# Mutating an antibody Fv against CsdE

Our target is the sulfur acceptor protein CsdE: MTELNRNAIQAQLKACTSKEATFKELVSLSKQLERLTDAEKIEENKVKGCESAVWLIERQENGVCSFKADSDAKLMRGVLMVILSLANGHSKAELQATDLAAELNEFNLSSYLTSSRTNGILGILQQIQT

Our starting Fv, with heavy chain (HC) and light chain (LC) each numbered sequentially, is: VH: EVQLVESGGGLVQPGGSLKLSCAASGFTFSNYYMNWVRQAPGKGLEWVARINLKKYGGDTYYADSVKDRFTISRDDSKNTAYLQMNNLKTEDTAVYYCARIDGGDSDAFDYWGQGTLVTVSS VL: QTVVTQEPSLTVSPGGTVTLTCGSSTGAITDKHVVNWVQQKPGQAPRGLIGSNGQKLSGTPARFSGSLLGGKAALTLSGVQPEDEAEYYCLLYYRRTWVFGGGTKLTVL

Every structure and every change in binding described here is computed, not measured.

## The heavy-chain loops

We begin in CDR-H3 with HC Gly103 to Met. The glycine only grazes target Asn62, Gly63, Val64 and Ser91. Modelled in complex with the target, this variant is seemingly a stronger binder. The methionine rests against target Gly63 and Val64, probably adding nonpolar contact that glycine cannot offer. It may also help that HC Asp107 no longer sits close to the like charge of target Glu94. This variant becomes our template, the design on which we make further mutations.

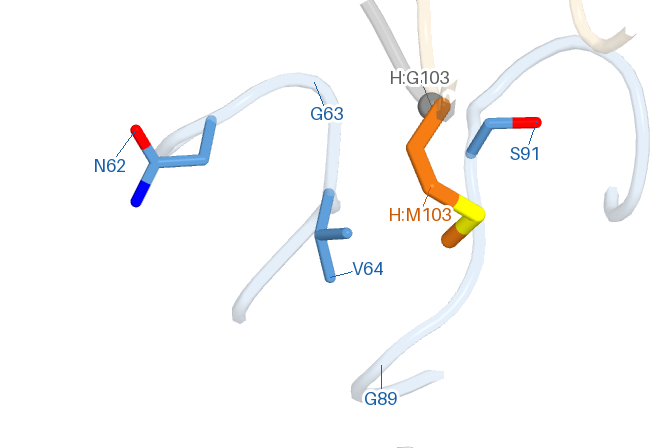
HC Gly103 to Met near target Gly63 and Val64, with the old residue gray, the new one orange and the target's residues blue. In every panel, a dashed line is a polar contact in that particular model; a bond that most other predictions lack is treated as absent in the text.

Next comes HC Tyr56 to Asn, in CDR-H2. The tyrosine lies across target Val64, Ser66, Asn88 and Gly89. Due to this mutation, the predicted interaction is badly undermined. No reliable bound structure emerges, but we can infer that a short amide cannot cover the surface that the ring spans. We keep the tyrosine.

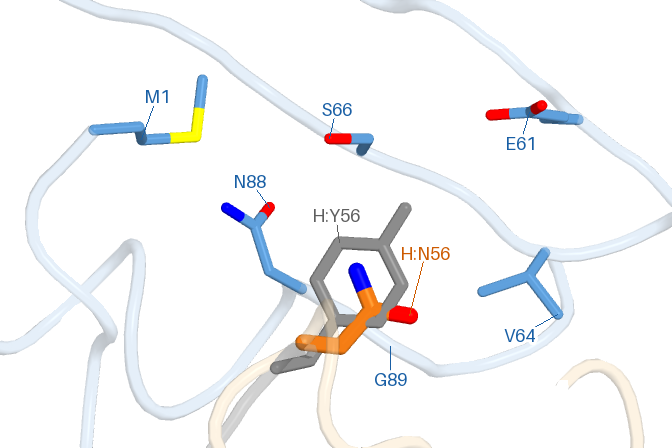
HC Tyr56 to Asn, with target Glu61, Val64, Ser66, Asn88 and Gly89.

Now take HC Tyr33 to Asn, in CDR-H1. This tyrosine touches target Gly89 and His90, hydrogen bonding to the glycine's backbone and to the histidine. For this mutation, computed binding is much lower, and the template stands. The complex cannot be modelled with confidence, so we cannot tell whether the trouble is losing tyrosine or introducing asparagine.

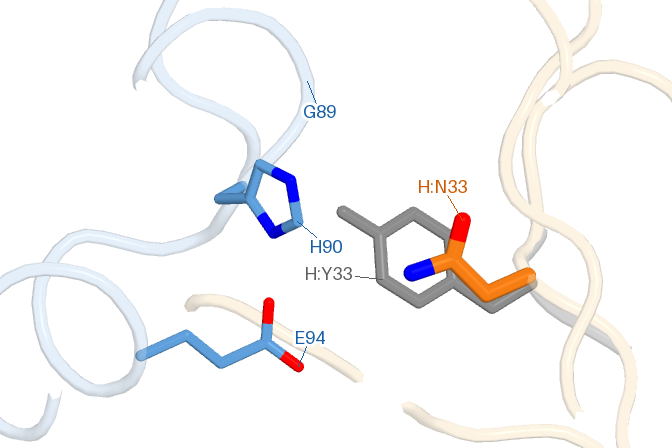
HC Tyr33 to Asn, overlaid on the template's pose beside target Gly89, His90 and Glu94.

Back in CDR-H2, we try HC Tyr56 to Ser, replacing the ring that covers target Val64, Ser66, Asn88 and Gly89. Against the template, this variant is predicted to lose heavily on binding. Its placement on the target is uncertain. Serine keeps a hydroxyl, which suggests that what matters here is tyrosine's reach and broad aromatic face.

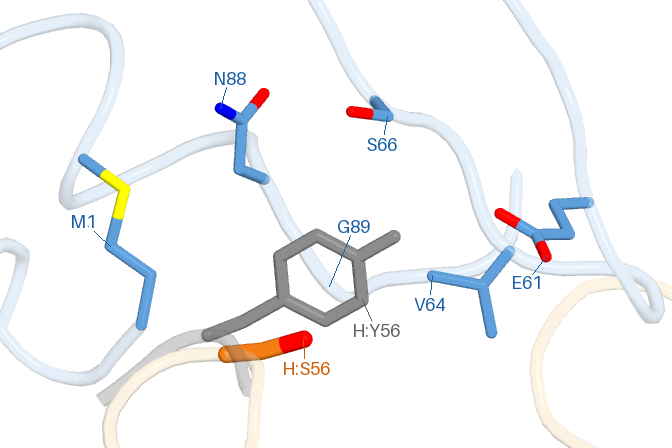
HC Tyr56 to Ser, overlaid on the template's pose near target Val64, Ser66, Asn88 and Gly89.

## The light chain and the helix at target Ala93

Let's cross to CDR-L1 for LC Val34 to Asp. The valine sits against target Ala93. The binder bearing aspartate is expected to underperform the template by a wide margin, and we leave it behind. There is no dependable structure to inspect, but a carboxylate is plausibly a poor neighbour for an alanine methyl group, especially with the acidic target Glu94 next door.

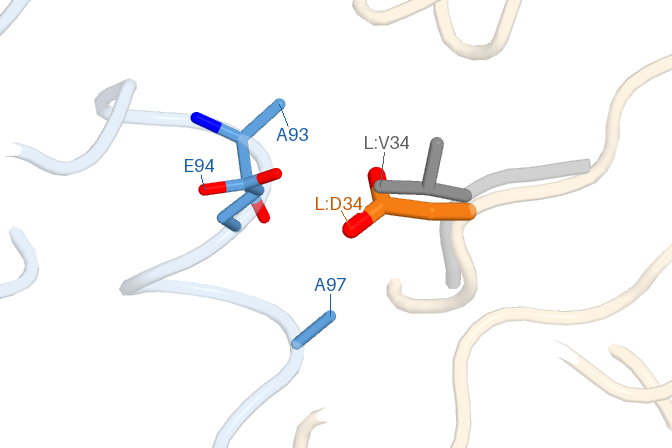
LC Val34 to Asp, overlaid on the template's pose beside target Ala93, Glu94 and Ala97.

At the same contact with target Ala93, consider LC Val34 to Ile. In the modelled complex, this variant appears to be a much stronger binder. Isoleucine keeps that contact and also reaches target Glu94 and Ala97. One extra carbon seems to let a branched, nonpolar side chain fit along a full turn of the helix. Our template now carries both HC Met103 and LC Ile34.

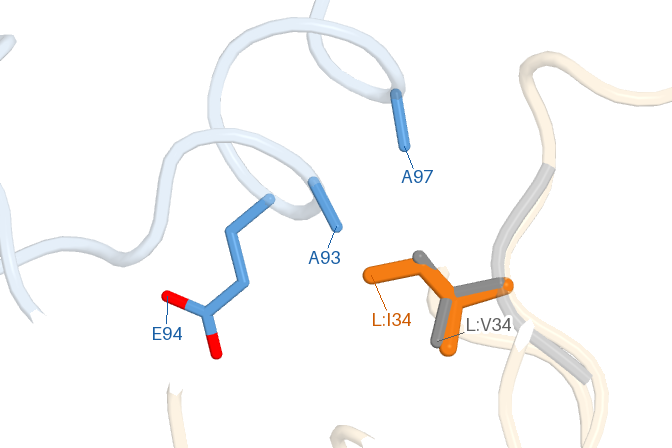
LC Val34 to Ile, with target Ala93, Glu94 and Ala97.

In CDR-L3 we have LC Tyr93 to Phe. The tyrosine leans on target Glu94 and Ala97. With this mutation, the predicted interaction is essentially undisturbed. Phenylalanine meets the same residues, so the hydroxyl probably contributes little. The template keeps its tyrosine.

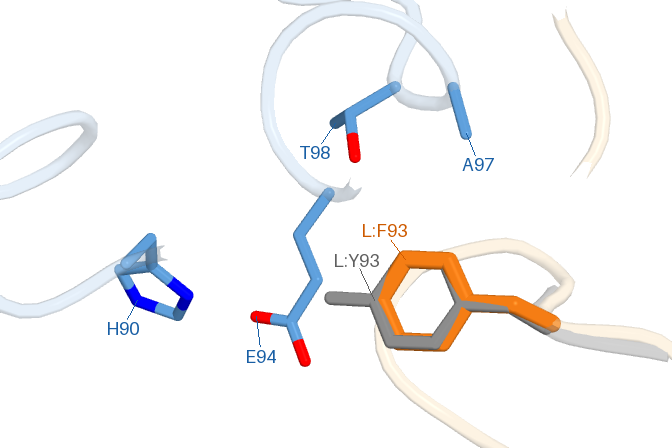
LC Tyr93 to Phe, with target His90, Glu94, Ala97 and Thr98.

## In and around the contacts with target His90 and Glu94

Our next mutation is HC Asn52 to Asp, in CDR-H2, where the asparagine hydrogen bonds to target His90. For this variant, computed binding is about steady, and the template is unchanged. Aspartate only brushes the histidine, and a backbone hydrogen bond between HC Gly104 and target Gly63 also disappears. Apparently neither bond is decisive.

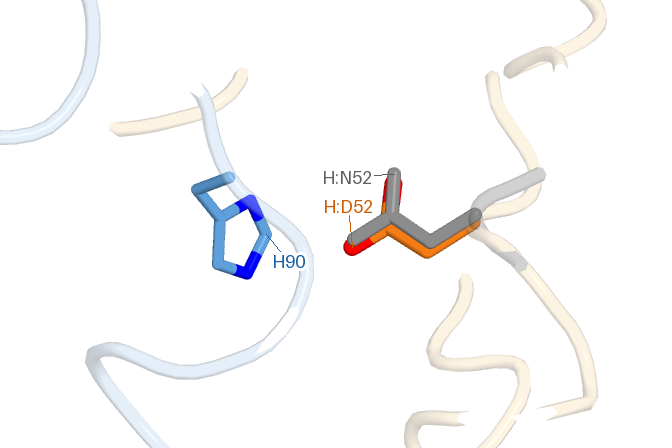
HC Asn52 to Asp, beside target His90.

What about HC Ile101 to Thr? This CDR-H3 isoleucine has no persistent contact with the target. Against the template, the variant is predicted to lose a great deal of binding, so isoleucine stays. Threonine makes no lasting contact either, but elsewhere HC Asn31 leaves target Asn62, and hydrogen bonds vanish from HC Tyr33 to target Glu94 and from HC Tyr56 to target Glu61. The isoleucine may support the binding loops from within, a job that a smaller, more polar residue could do less well.

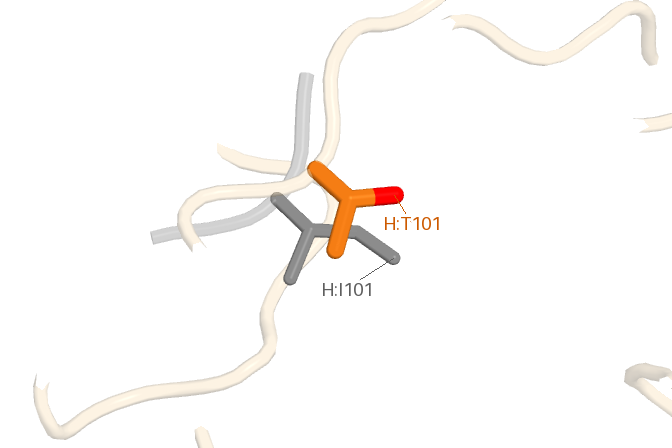
HC Ile101 to Thr, with no target residue near enough to be drawn.

We return to CDR-L1 for LC Ile34 to Phe. The isoleucine touches target Ala93, Glu94 and Ala97. The binder bearing phenylalanine falls far short of the template in predicted binding, and we keep isoleucine. The ring retains target Ala93 and Glu94 but misses Ala97. Also gone are the salt bridge from HC Arg50 to target Glu94 and the hydrogen bond from HC Tyr56 to target Glu61. A rigid ring is probably too bulky here and shifts the wider interface.

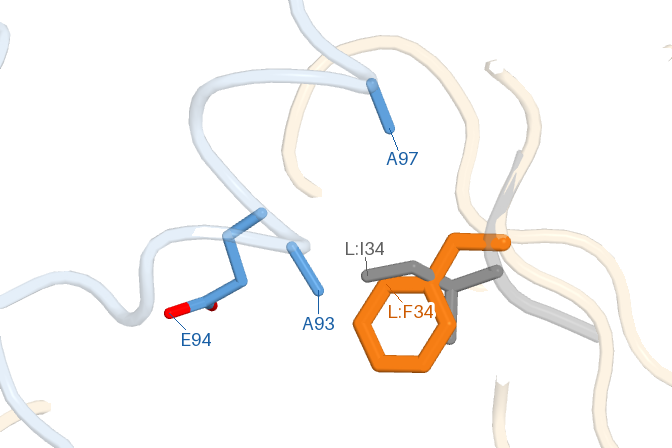
LC Ile34 to Phe, with target Ala93, Glu94 and Ala97.

Now consider HC Tyr33 to Ser. In the current template, the tyrosine contacts target Val64 and Glu94, and hydrogen bonds to that glutamate and to the backbone of target Gly89 and Ser91. Modelled with the target, this variant is seemingly no different as a binder, and we do not carry it forward.

Serine makes no consistent target contact. HC Asn52 gains a hydrogen bond to the backbone of target Gly89, and HC Met103 reaches target His90. Meanwhile, HC Asn31 and Gly104 lose their contacts with target Asn62 and Gly63, and HC Asp107 approaches the like charge of target Glu94. The gains may offset the losses. The ring thus looks dispensable in this template, though the contacts do not explain why asparagine fares so differently in the earlier one.

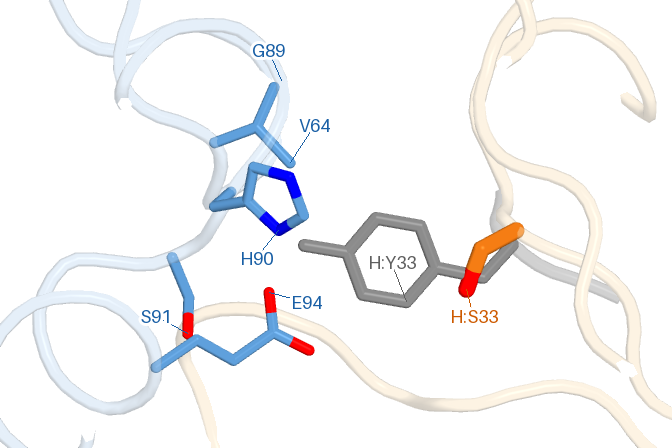
HC Tyr33 to Ser, with target Val64, Gly89, His90, Ser91 and Glu94.

Next is LC Tyr93 to Arg, replacing the ring that rests on target Glu94 and Ala97. Due to this mutation, the computed interaction is severely weakened, and the template holds. You might imagine a salt bridge to the glutamate, but no trustworthy complex emerges. Since phenylalanine is tolerated, this site probably needs an aromatic face more than a complementary charge.

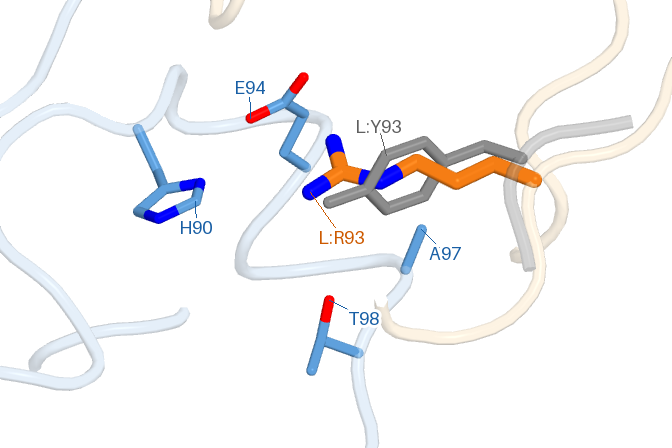
LC Tyr93 to Arg, overlaid on the template's pose near target His90, Glu94, Ala97 and Thr98.

## The target's N-terminal stretch and its Val64 strand

In CDR-H2 we try HC Lys54 to His. The lysine makes only glancing contact with target Glu3. For this mutation, predicted binding is roughly level, and lysine stays. Histidine likewise just skims the glutamate, so this position seems peripheral.

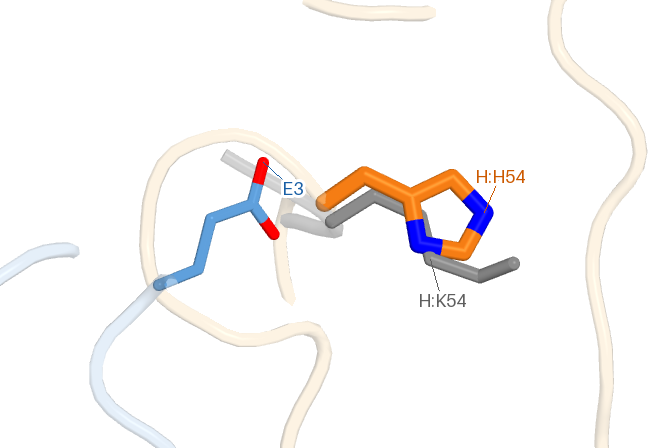
HC Lys54 to His, beside target Glu3.

Now we make HC Tyr56 to Asn on the template containing LC Ile34. Here the tyrosine hydrogen bonds to target Glu61 as well as covering target Val64, Ser66, Asn88 and Gly89. Against this template, the variant is expected to lose badly on binding, and we set it aside. Again there is no convincing bound arrangement. The improved light-chain contact apparently cannot make up for the missing ring.

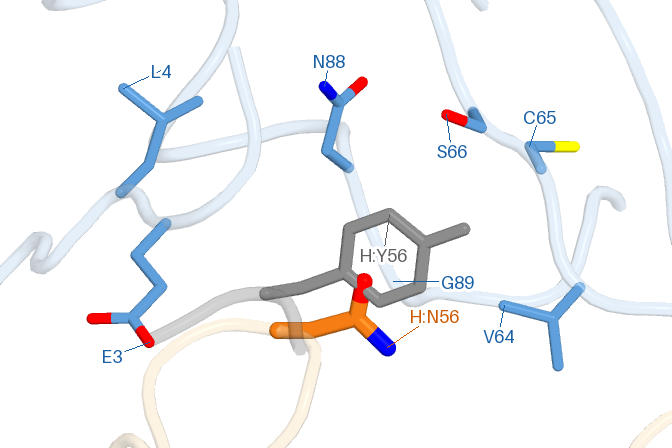
HC Tyr56 to Asn, with target Glu3, Leu4, Val64, Ser66, Asn88 and Gly89.

Over in CDR-L3, take LC Arg96 to Leu. The arginine lies against target His90 and Glu103, forms a salt bridge with that glutamate, and hydrogen bonds to the histidine and to the backbone of target Leu86. It also sits near the like charge of target Arg6. The binder bearing leucine is predicted to underperform the template, so arginine remains. Leucine hardly reaches target Arg6, His90 or Glu103. The lost polar network probably outweighs any relief from charge repulsion.

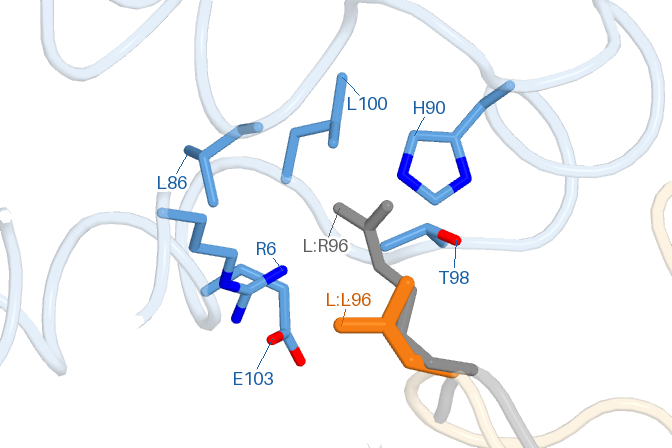
LC Arg96 to Leu, with target Arg6, Leu86, His90 and Glu103.

In CDR-H3 we turn to HC Met103 to Asp. The methionine now rests on target Val64. When modelled with the target, this variant is seemingly a far weaker binder, and we keep methionine. The bound geometry is unresolved, but placing a charge against valine would presumably cost hydration while giving up nonpolar contact.

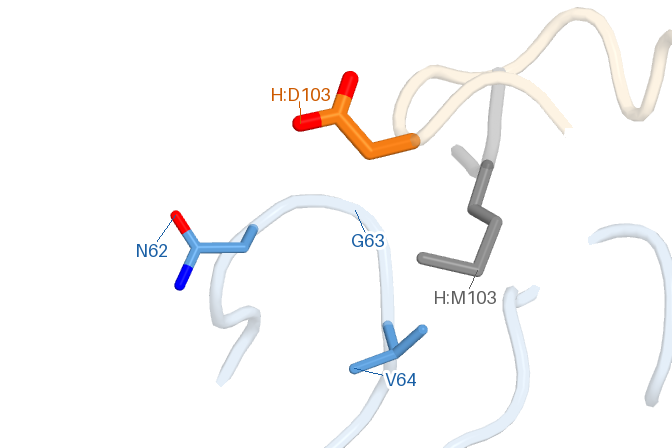
HC Met103 to Asp, overlaid on the template's pose beside target Asn62, Gly63 and Val64.

## The interface as a whole

The best design combines HC Gly103 to Met with LC Val34 to Ile. It is predicted to bind far better than our starting Fv, and its interface is modelled with confidence.

Here is its sequence: VH: EVQLVESGGGLVQPGGSLKLSCAASGFTFSNYYMNWVRQAPGKGLEWVARINLKKYGGDTYYADSVKDRFTISRDDSKNTAYLQMNNLKTEDTAVYYCARIDMGDSDAFDYWGQGTLVTVSS VL: QTVVTQEPSLTVSPGGTVTLTCGSSTGAITDKHIVNWVQQKPGQAPRGLIGSNGQKLSGTPARFSGSLLGGKAALTLSGVQPEDEAEYYCLLYYRRTWVFGGGTKLTVL

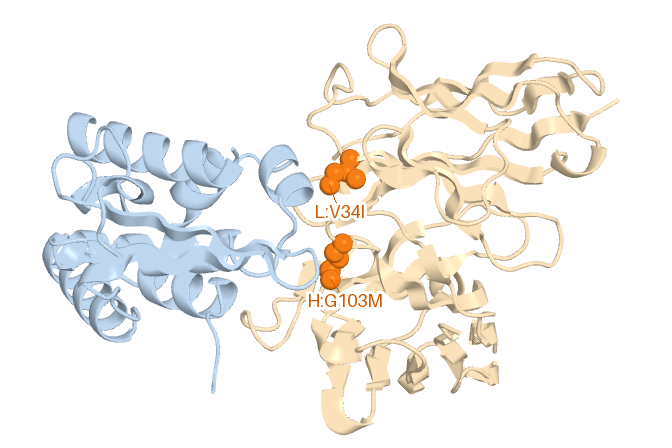
The whole final complex, with the target pale blue, the binder pale orange, and HC Met103 and LC Ile34 as orange spheres.

So what does CsdE want from a binder? The predictions favor well-fitted nonpolar contact in two places. Around target Val64, they favor tyrosine at HC 56 and methionine at HC 103. Along the helix bearing target Ala93, Glu94 and Ala97, they favor isoleucine at LC 34 and an aromatic ring, tyrosine or phenylalanine, at LC 93. They also prefer arginine at LC 96, for its polar links to target Leu86, His90 and Glu103, and isoleucine at HC 101, perhaps as internal support.

There is room for serine at HC 33, aspartate at HC 52 or histidine at HC 54, each taken singly. The predictions argue against small polar residues at HC 56, threonine at HC 101, asparagine at HC 33 and leucine at LC 96. At the nonpolar contacts, they warn against excess bulk, as with phenylalanine at LC 34, and against charge, whether aspartate at HC 103 or LC 34, or arginine at LC 93.